Student: The target is an EthD domain-containing protein: MLAFCAYYEGQVKGSEAEFDAYIQEVHLPLVAKYPKLQQLRFLKGMTREGLPPKFYLTFELFFKDWDDFEVAKISAERQLAVEDALKLEAMFDGKIHHVVYEMQDIPVAE

The starting antibody Fv, numbered sequentially along each chain, is: VH: QVQLTESGPGLVAPSQSLSITCTVSGFSLSDYAAHWVRQPPGKGLEWLVVIYFTGFADYNSALKSRLSISKDNSKSQVFLKMNSLQTDDTAMYYCARGHRMEYWGQGTTLTVSS VL: DIELTQSPATLSVTPGDSVSLSCRASQSVNNFLHWYQQKSHESPRLLIKYANKLESGIPSRFSGSGSGTDFTLSINSVETEDFGMYFCQQNFGYTLTFGGGTKLEIK

The two are predicted to dock like this:
């Protein structure tokens, strides 16, 4: 299982409510259409112990393997999402980091 | 207090162009999206266009070739232009604030008639 | 574009009745479905956002349910001020569309 993650380090240029709505209601629905995508998660950074989160938000795409990831990467669906990312980046003052992880589930006690 | 006020020409001849303005107060257009929505007499609502706080826009695909939106953040104004008007463009035109359209103006009536 | 079909087109009721209004989407809109009220000679007013979340200042007799393609607006014990038009609206992706509306009128 692979996890492709995007980390938003910085701050929103306008209203946070407007940005959060745009990414969840416009951008991520495009990403949700990727072929071979197993799961899509949206993670909003929370204040902890009075400190702001290092990342404003993160979203995570899960794929079975590298072959499925490559199918998604070259897809027309991804191309539309990449084009929309220019609008999303214009709303955000900061950096967007991308990481691909190899993922294994660790069983937890019941 | 959030307010939106539409203004326009009222009556326009067929084949002419519409220009209408939304003047806003109680918020900044650098923070919030704005929409245009129309309603023909006795009929339902039709979404036309959104301009995001960055100035990017998304249009109703059926009308995209005839519409343009712009804004002036310093004047607190949003502008809608629609070309090649026909009688079936007769409607009340509303502007609304926010991605979820939580605040609406009173609307301005456009009549397209020869 | 995602088409929204509202039914019934008109609903005639007596104040105090409870009613349900239907909205059906041509494809899934997840929970990005909102409900608006429009009284005679007024602008639309947001009632319900994200299928089931009541907007601030809206009476608790209004509620919403559904996800995907089938959505319901419910009004428990209709009051005289509730008569008017009700529209559903979706904003999934770039396509924003409204339903044709349901007229709620006094019987």
């Amino acid at each position: 299982m692979l996890a492709f993650c995007a980390y938003y380090e910085g701050q929103v240029k306008g209203s946070e409510a407007e940005f959060d709505a745009y990414i969840q209601e416009v951008h991520l629905p495009l990403v949700a259409k990727y072929p071979k995508l197993q799961q899509l998660r949206f993670l909003k950074g929370m204040t902890r112990e009075g400190l702001p989160p290092k990342f404003y938000l993160t979203f995570e795409l899960f794929f079975k393997d590298w072959d499925d990831f490559e199918v998604a990467k070259i897809s027309a669906e991804r191309q539309l999402a990449v084009e929309d990312a220019l609008k999303l980046e214009a709303m955000f003052d900061g950096k967007i980091h991308h990481v691909v992880y190899e993922m294994q589930d660790i069983p937890v006690a019941e | 207090q959030v307010q939106l006020t539409e203004s326009g020409p009222g009556l326009v001849a067929p084949s002419q162009s519409l220009s209408i303005t939304c003047t806003v107060s109680g918020f900044s257009l650098s923070d919030y999206a704005a929409h245009w929505v129309r309603q023909p007499p006795g009929k339902g609502l039709e979404w036309l266009v959104v301009i995001y706080f960055t100035g990017f826009a998304d249009y109703n695909s059926a009308l995209k070739s005839r519409l343009s939106i712009s804004k002036d953040n310093s004047k607190s104004q949003v502008f809608l232009k629609m070309n090649s008007l026909q009688t079936d463009d007769t409607a009340m035109y509303y502007c609304a604030r926010g991605h979820r359209m939580e605040y609406w103006g009173q609307g301005t009536t456009l009549t397209v008639s020869s | 574009d995602i088409e929204l079909t509202q039914s019934p087109a008109t609903l005639s009721v007596t104040p105090g009745d409870s009613v349900s209004l239907s909205c059906r989407a041509s494809q899934s809109v997840n929970n990005f479905l909102h409900w608006y009220q429009q009284k005679s000679h007024e602008s639309p007013r947001l009632l319900i956002k994200y299928a089931n979340k009541l907007e601030s200042g809206i009476p608790s007799r209004f509620s919403g349910s559904g996800s995907g393609t089938d959505f319901t607006l419910s009004i428990n014990s209709v009051e005289t001020e509730d008569f008017g038009m009700y529209f559903c609206q979706q904003n999934f992706g770039y396509t924003l569309t409204f339903g044709g509306g349901t007229k709620l009128e006094i019987k």

Tutor: All structures and outcomes here are computational predictions about the interface, not measurements.

Student: What does heavy-chain T54V do? The threonine rests against target A90 and M91.

Tutor: It is predicted to strengthen binding and becomes the baseline. Valine touches the same residues, and having a methyl in place of the hydroxyl probably suits their nonpolar side chains.

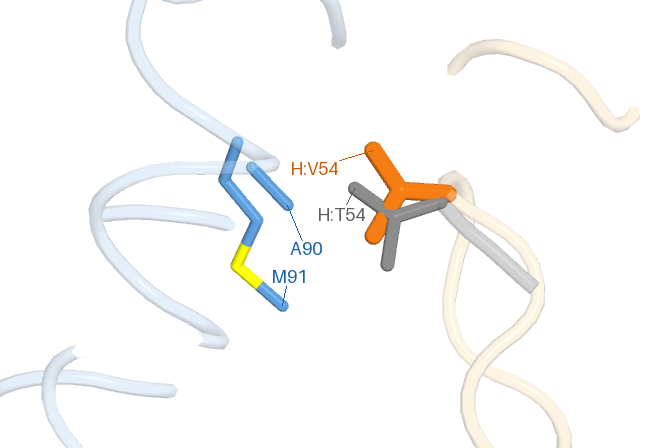
Heavy-chain T54V beside target A90 and M91, with the old side chain gray, the new one orange and target residues blue. The close-ups each come from a single predicted structure, whose polar contacts are dashed; the description keeps to bonds found in a majority of the models.

Student: How about heavy-chain G98P with light-chain F32W and N91H? G98 grazes target E18, F32 lies against target Q24 and E25, and N91 hydrogen-bonds to E25.

Tutor: The modelled interaction gets much weaker, so the baseline stays. W32 additionally reaches target P29 and P98 still grazes E18, but H91 loses the E25 hydrogen bond. Heavy-chain H99 also loses its backbone bond to E18 and its packing on E25. Disturbing these glutamate contacts may explain the drop.

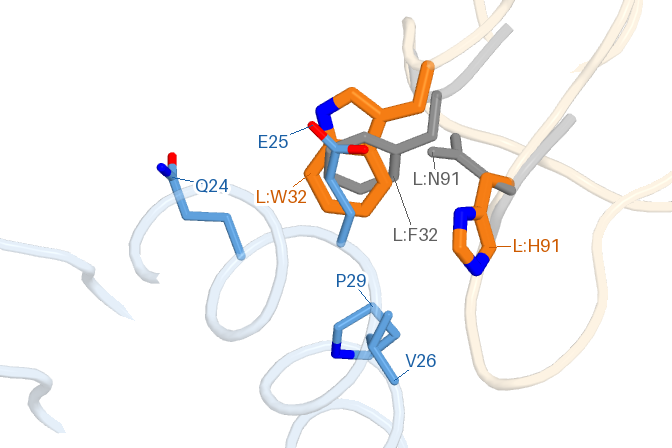
Light-chain F32W and N91H with target Q24, E25, V26 and P29.

Student: And heavy-chain S30D, F53N and F56R? S30 brushes target G14, F53 sits against target K13, G14, E18 and M91, and F56 meets target K87 and A90.

Tutor: This is computed to be highly unfavorable and is dropped. No reliable pose emerges, so the new contacts are unknown, though removing both aromatic rings plausibly costs packing.

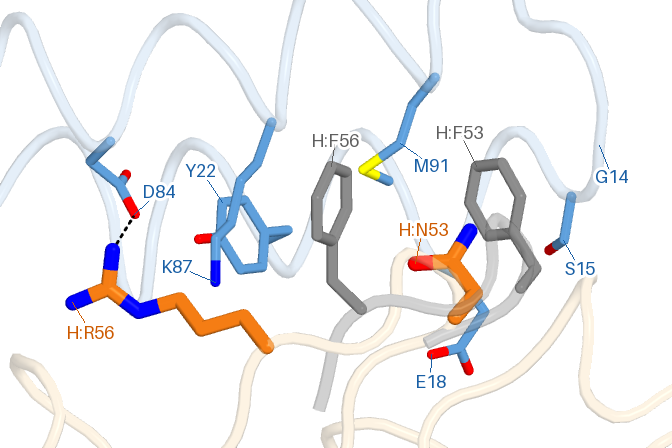
Heavy-chain F53N and F56R near target G14, E18, K87 and M91.

Student: What about heavy-chain G98R and H99R with light-chain F92W? G98 hardly reaches target E18. H99 bonds to E18 through its backbone, touches target A21 and hydrogen-bonds to target E25. F92 covers target P29.

Tutor: Predicted binding strengthens, and all three join the baseline. R98 lies along target A17 and E18, bonding to the A17 backbone and forming a salt bridge with E18. R99 forms a salt bridge with E25 and touches target V26, while W92 stays on P29. Positive charge likely suits these glutamates, although no substitution is tested alone.

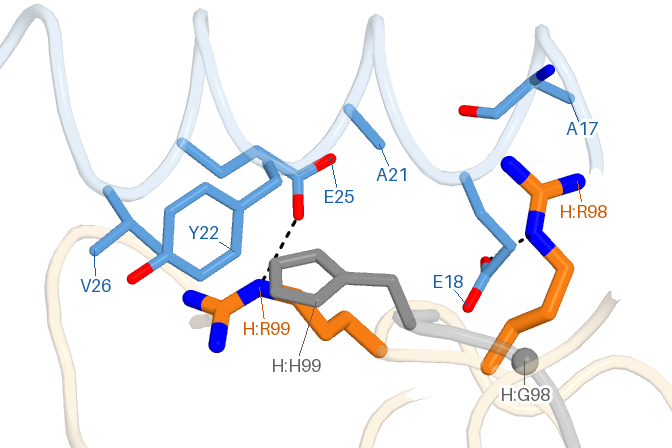
Heavy-chain G98R and H99R with target A17, E18, A21, E25 and V26.

Student: Next come heavy-chain D31S and R100N with light-chain N91S. D31 shares a backbone hydrogen bond with target S15, R100 has no consistent contact in this baseline, and N91 touches and hydrogen-bonds to target E25.

Tutor: The modelled interaction gets stronger, making this the baseline. S31 keeps the backbone bond and adds contact with target G14, S91 still bonds to E25, and N100 finds no lasting partner. Heavy-chain R99 now packs against E25, while light-chain Y94 loses its packing on target D84. The smaller serines may fit better, but their individual effects are unresolved.

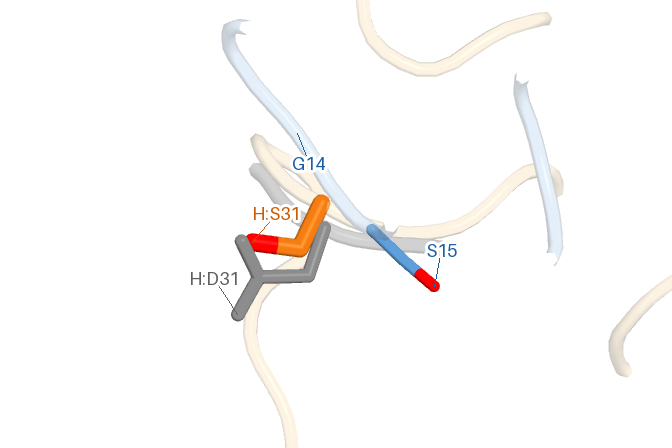
Heavy-chain D31S beside target G14 and S15.

Student: What happens with heavy-chain Y32L, Y52R and F53V? Y32 contacts target S15 and E18, Y52 contacts target Y22 and M91, and F53 contacts target K13, G14, E18 and M91.

Tutor: They are predicted to weaken binding greatly, and the baseline holds. The complex cannot be placed reliably, perhaps because these neighboring rings together form a surface that fits the target.

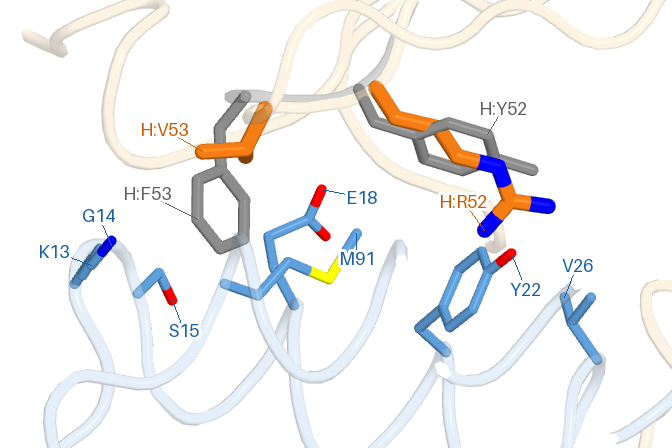
Heavy-chain F53V and Y52R, overlaid on the baseline pose, near target G14, E18, Y22 and M91.

Student: Consider heavy-chain S31G and F53L with light-chain Y94I. S31 meets target G14 and S15, and F53 lies among target K13, G14, E18 and M91. Y94 touches target V26 and L30 and hydrogen-bonds to target D84.

Tutor: Computed binding is far weaker, with no dependable pose, so none is kept. Leucine and isoleucine are hydrophobic, but they lack the flat rings, and isoleucine's side chain cannot bond to D84. Either difference could matter.

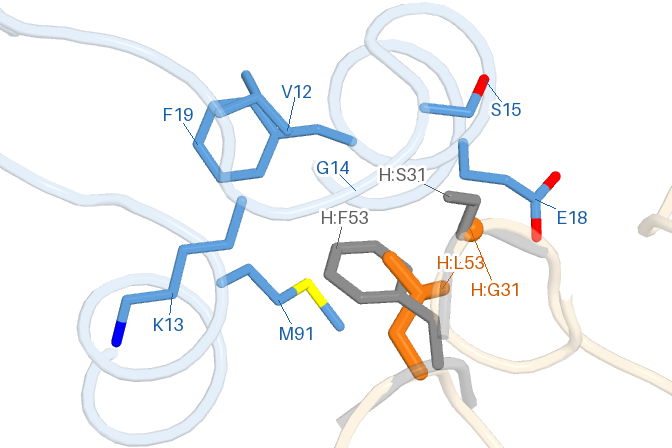
Heavy-chain F53L and S31G, overlaid on the baseline pose, near target K13, G14, S15 and M91.

Student: And heavy-chain S30K alone? The serine only skims target K13 and G14.

Tutor: Predicted binding is essentially unchanged, so the baseline keeps serine. Lysine skims the same residues, suggesting that this position is peripheral.

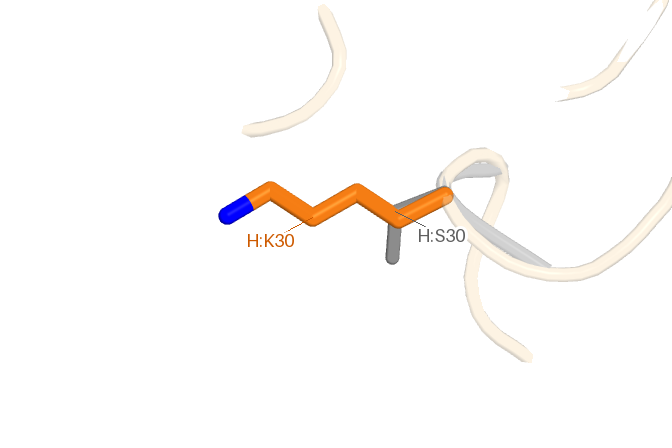
Heavy-chain S30K, with no target residue close enough to draw.

Student: How do heavy-chain Y32I and Y52R fare with light-chain F32W? The tyrosines touch target S15 and E18, and target Y22 and M91, respectively. The phenylalanine touches target Q24 and E25.

Tutor: The combination is computed to be strongly unfavorable and is set aside. Without a trustworthy pose, contacts cannot explain it, although losing both tyrosines is a plausible cause.

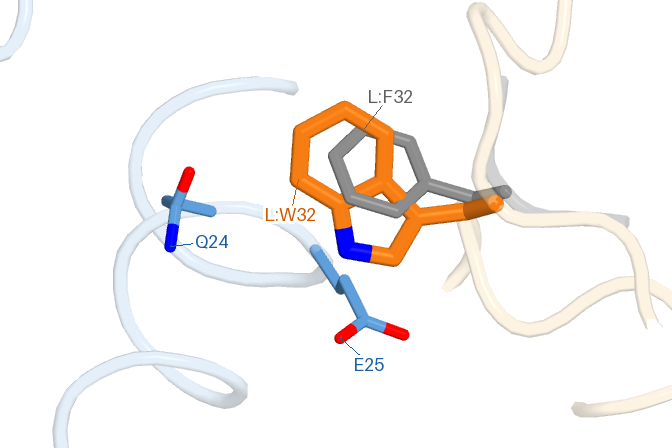
Light-chain F32W, overlaid on the baseline pose, beside target Q24 and E25.

Student: What of heavy-chain S31N with light-chain W92M and Y94W? S31 adjoins target G14 and S15, W92 covers target P29, and Y94 meets target V26, L30 and D84.

Tutor: The modelled interaction weakens sharply, leaving the baseline in place. The pose is uncertain, but tryptophan might be too bulky to replace Y94, and methionine offers P29 no ring to stack against.

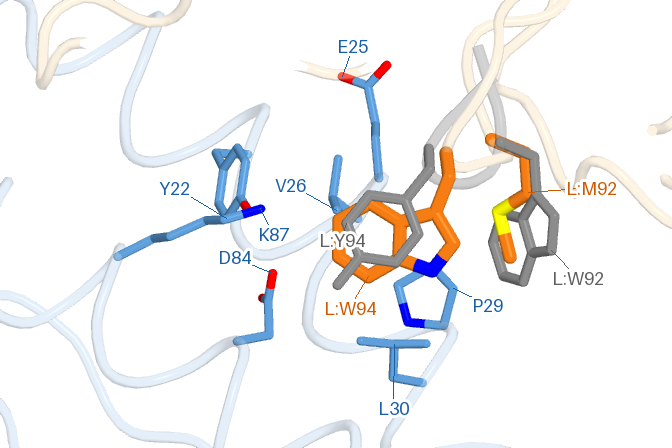
Light-chain Y94W and W92M, overlaid on the baseline pose, near target V26, P29, L30 and D84.

Student: Take heavy-chain Y52E and R99S with light-chain G93E. Y52 rests on target Y22 and M91, R99 pairs with target E25, and G93 bonds to E25 backbone to backbone.

Tutor: A large loss of binding is predicted, and the design is discarded. No clear pose results. Removing an arginine while adding glutamates probably works against the acidic patch around E25.

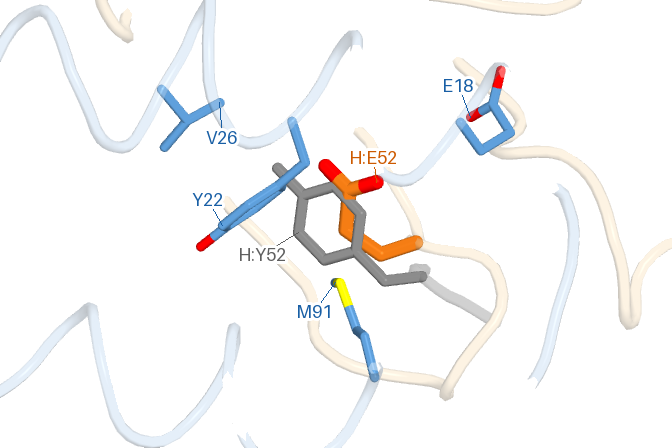
Heavy-chain Y52E with target E18, Y22, V26 and M91.

Student: What does heavy-chain F53Y do by itself? That is the ring against target K13, G14, E18 and M91.

Tutor: It is predicted to weaken binding severely, so phenylalanine stays. One added hydroxyl is enough to leave no reliable pose. The site may lack the room or a bonding partner for that polar group.

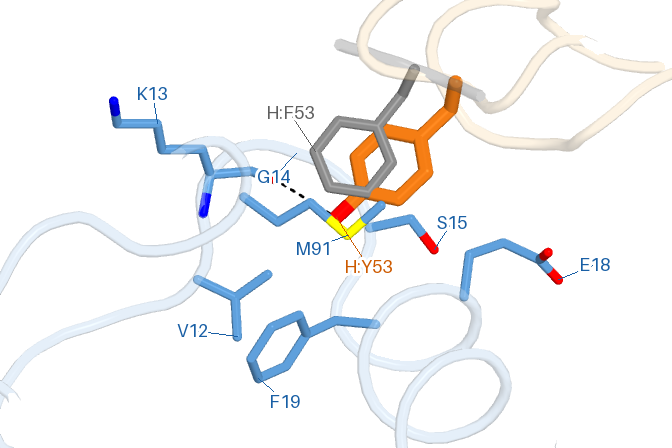
Heavy-chain F53Y among target V12, K13, G14, E18, F19 and M91.

Student: And heavy-chain S31G and Y52R with light-chain Y94T? S31 contacts target G14 and S15, Y52 contacts target Y22 and M91, and Y94 contacts target V26, L30 and D84.

Tutor: Modelled binding falls steeply, and the baseline is retained. The pose is unresolved, but arginine may suit the Y22 and M91 surface poorly, and threonine is probably too short to replace Y94.

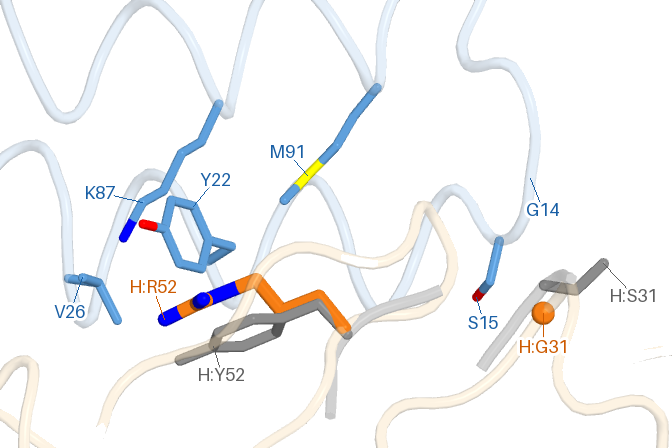
Heavy-chain Y52R and S31G near target G14, S15, Y22 and M91.

Student: How about heavy-chain A33I, F53W and R98P? The A33 backbone bonds to target E18, F53 meets target K13, G14, E18 and M91, and R98 engages target A17 and E18.

Tutor: These are computed to be very unfavorable and are not kept. There is no credible pose to inspect. Proline removes the charge facing E18, while the two larger side chains could crowd the site.

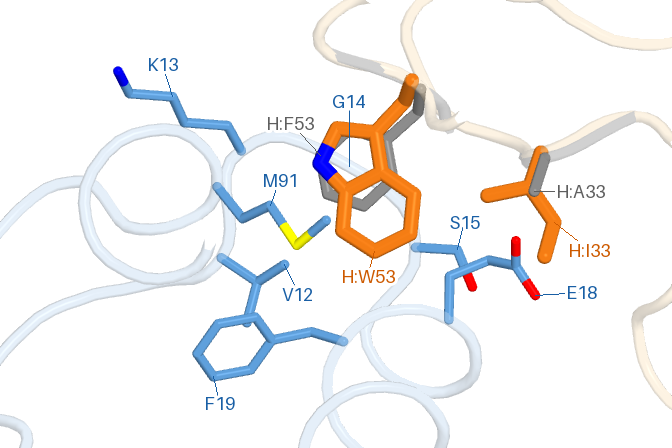
Heavy-chain F53W and A33I, overlaid on the baseline pose, near target K13, G14, E18 and M91.

Student: What about light-chain F32T, Y50F and S91H? F32 lies on target Q24 and E25, and both Y50 and S91 hydrogen-bond to E25.

Tutor: The modelled interaction becomes much weaker, so the baseline stands. All three new residues touch E25, and H91 bonds to it. However, T32 loses Q24, F50 loses the hydrogen bond, and heavy-chain R99 stops packing against E25. These losses may add up.

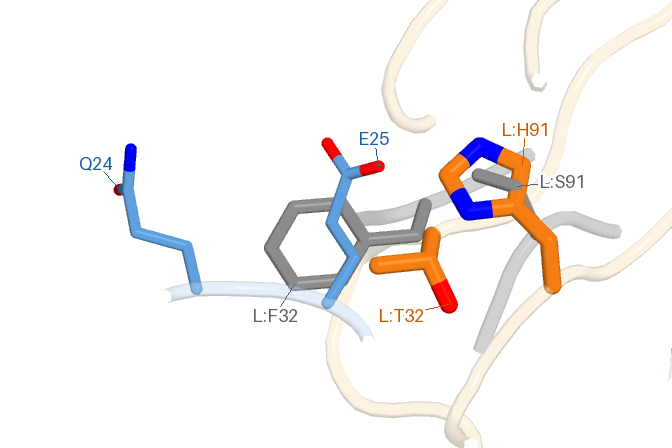
Light-chain F32T and S91H beside target Q24 and E25.

Student: And heavy-chain S31T and V54P with light-chain F32R? S31 meets target G14 and S15, V54 touches target A90 and M91, and F32 lies on target Q24 and E25.

Tutor: This design is predicted to strengthen binding and becomes the baseline. T31 and P54 preserve the earlier contacts, while R32 hydrogen-bonds to Q24 and forms a salt bridge with E25. Light-chain Y94 regains packing on target D84, though light-chain Y50 loses its E25 bond. Arginine's polar contacts are a plausible reason for the gain, but its effect is not isolated.

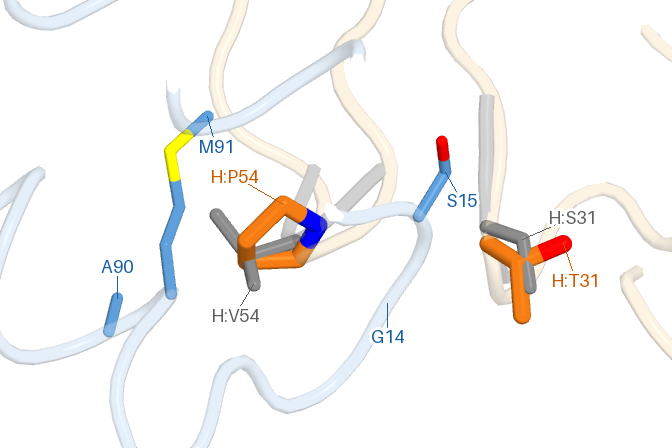
Heavy-chain S31T and V54P with target G14, S15, A90 and M91.

Student: Which design is best overall?

Tutor: The current baseline, predicted to bind far more strongly than the start: VH: QVQLTESGPGLVAPSQSLSITCTVSGFSLSTYAAHWVRQPPGKGLEWLVVIYFPGFADYNSALKSRLSISKDNSKSQVFLKMNSLQTDDTAMYYCARRRNMEYWGQGTTLTVSS VL: DIELTQSPATLSVTPGDSVSLSCRASQSVNNRLHWYQQKSHESPRLLIKYANKLESGIPSRFSGSGSGTDFTLSINSVETEDFGMYFCQQSWGYTLTFGGGTKLEIK

It carries heavy-chain D31T, T54P, G98R, H99R and R100N, plus light-chain F32R, N91S and F92W.

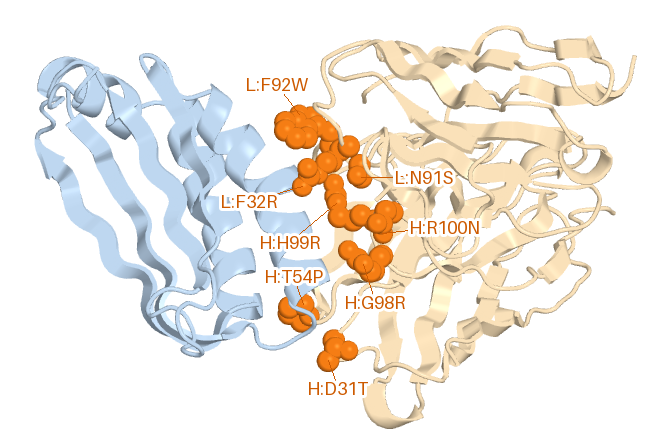
The final complex, with the target pale blue, the binder pale orange and side chains that differ from the start as orange spheres.

Student: So what does this target want from a binder?

Tutor: The predictions favor positive charge and hydrogen-bond donors along its acidic helix. Heavy-chain R99 and light-chain R32 pair with target E25, supported by the small, polar light-chain S91. Heavy-chain R98 lies against target A17 and E18, although its salt bridge is absent from the final model.

They also favor particular rings: heavy-chain F53 by the target's K13 and G14 loop, heavy-chain Y52 and F56 on target Y22 and M91, light-chain W92 on target P29, and light-chain Y94 across target V26, L30 and D84. The evidence is clearest for F53, where even tyrosine is unfavorable. Small neutral residues appear to suit heavy-chain position 31, and compact nonpolar ones heavy-chain position 54.

Beyond keeping F53, the predictions argue against charge at heavy-chain 52, proline at heavy-chain 98, histidine at light-chain 91, and replacing heavy-chain Y32 or light-chain Y94. These cautions are less certain, because each comes only from combined substitutions.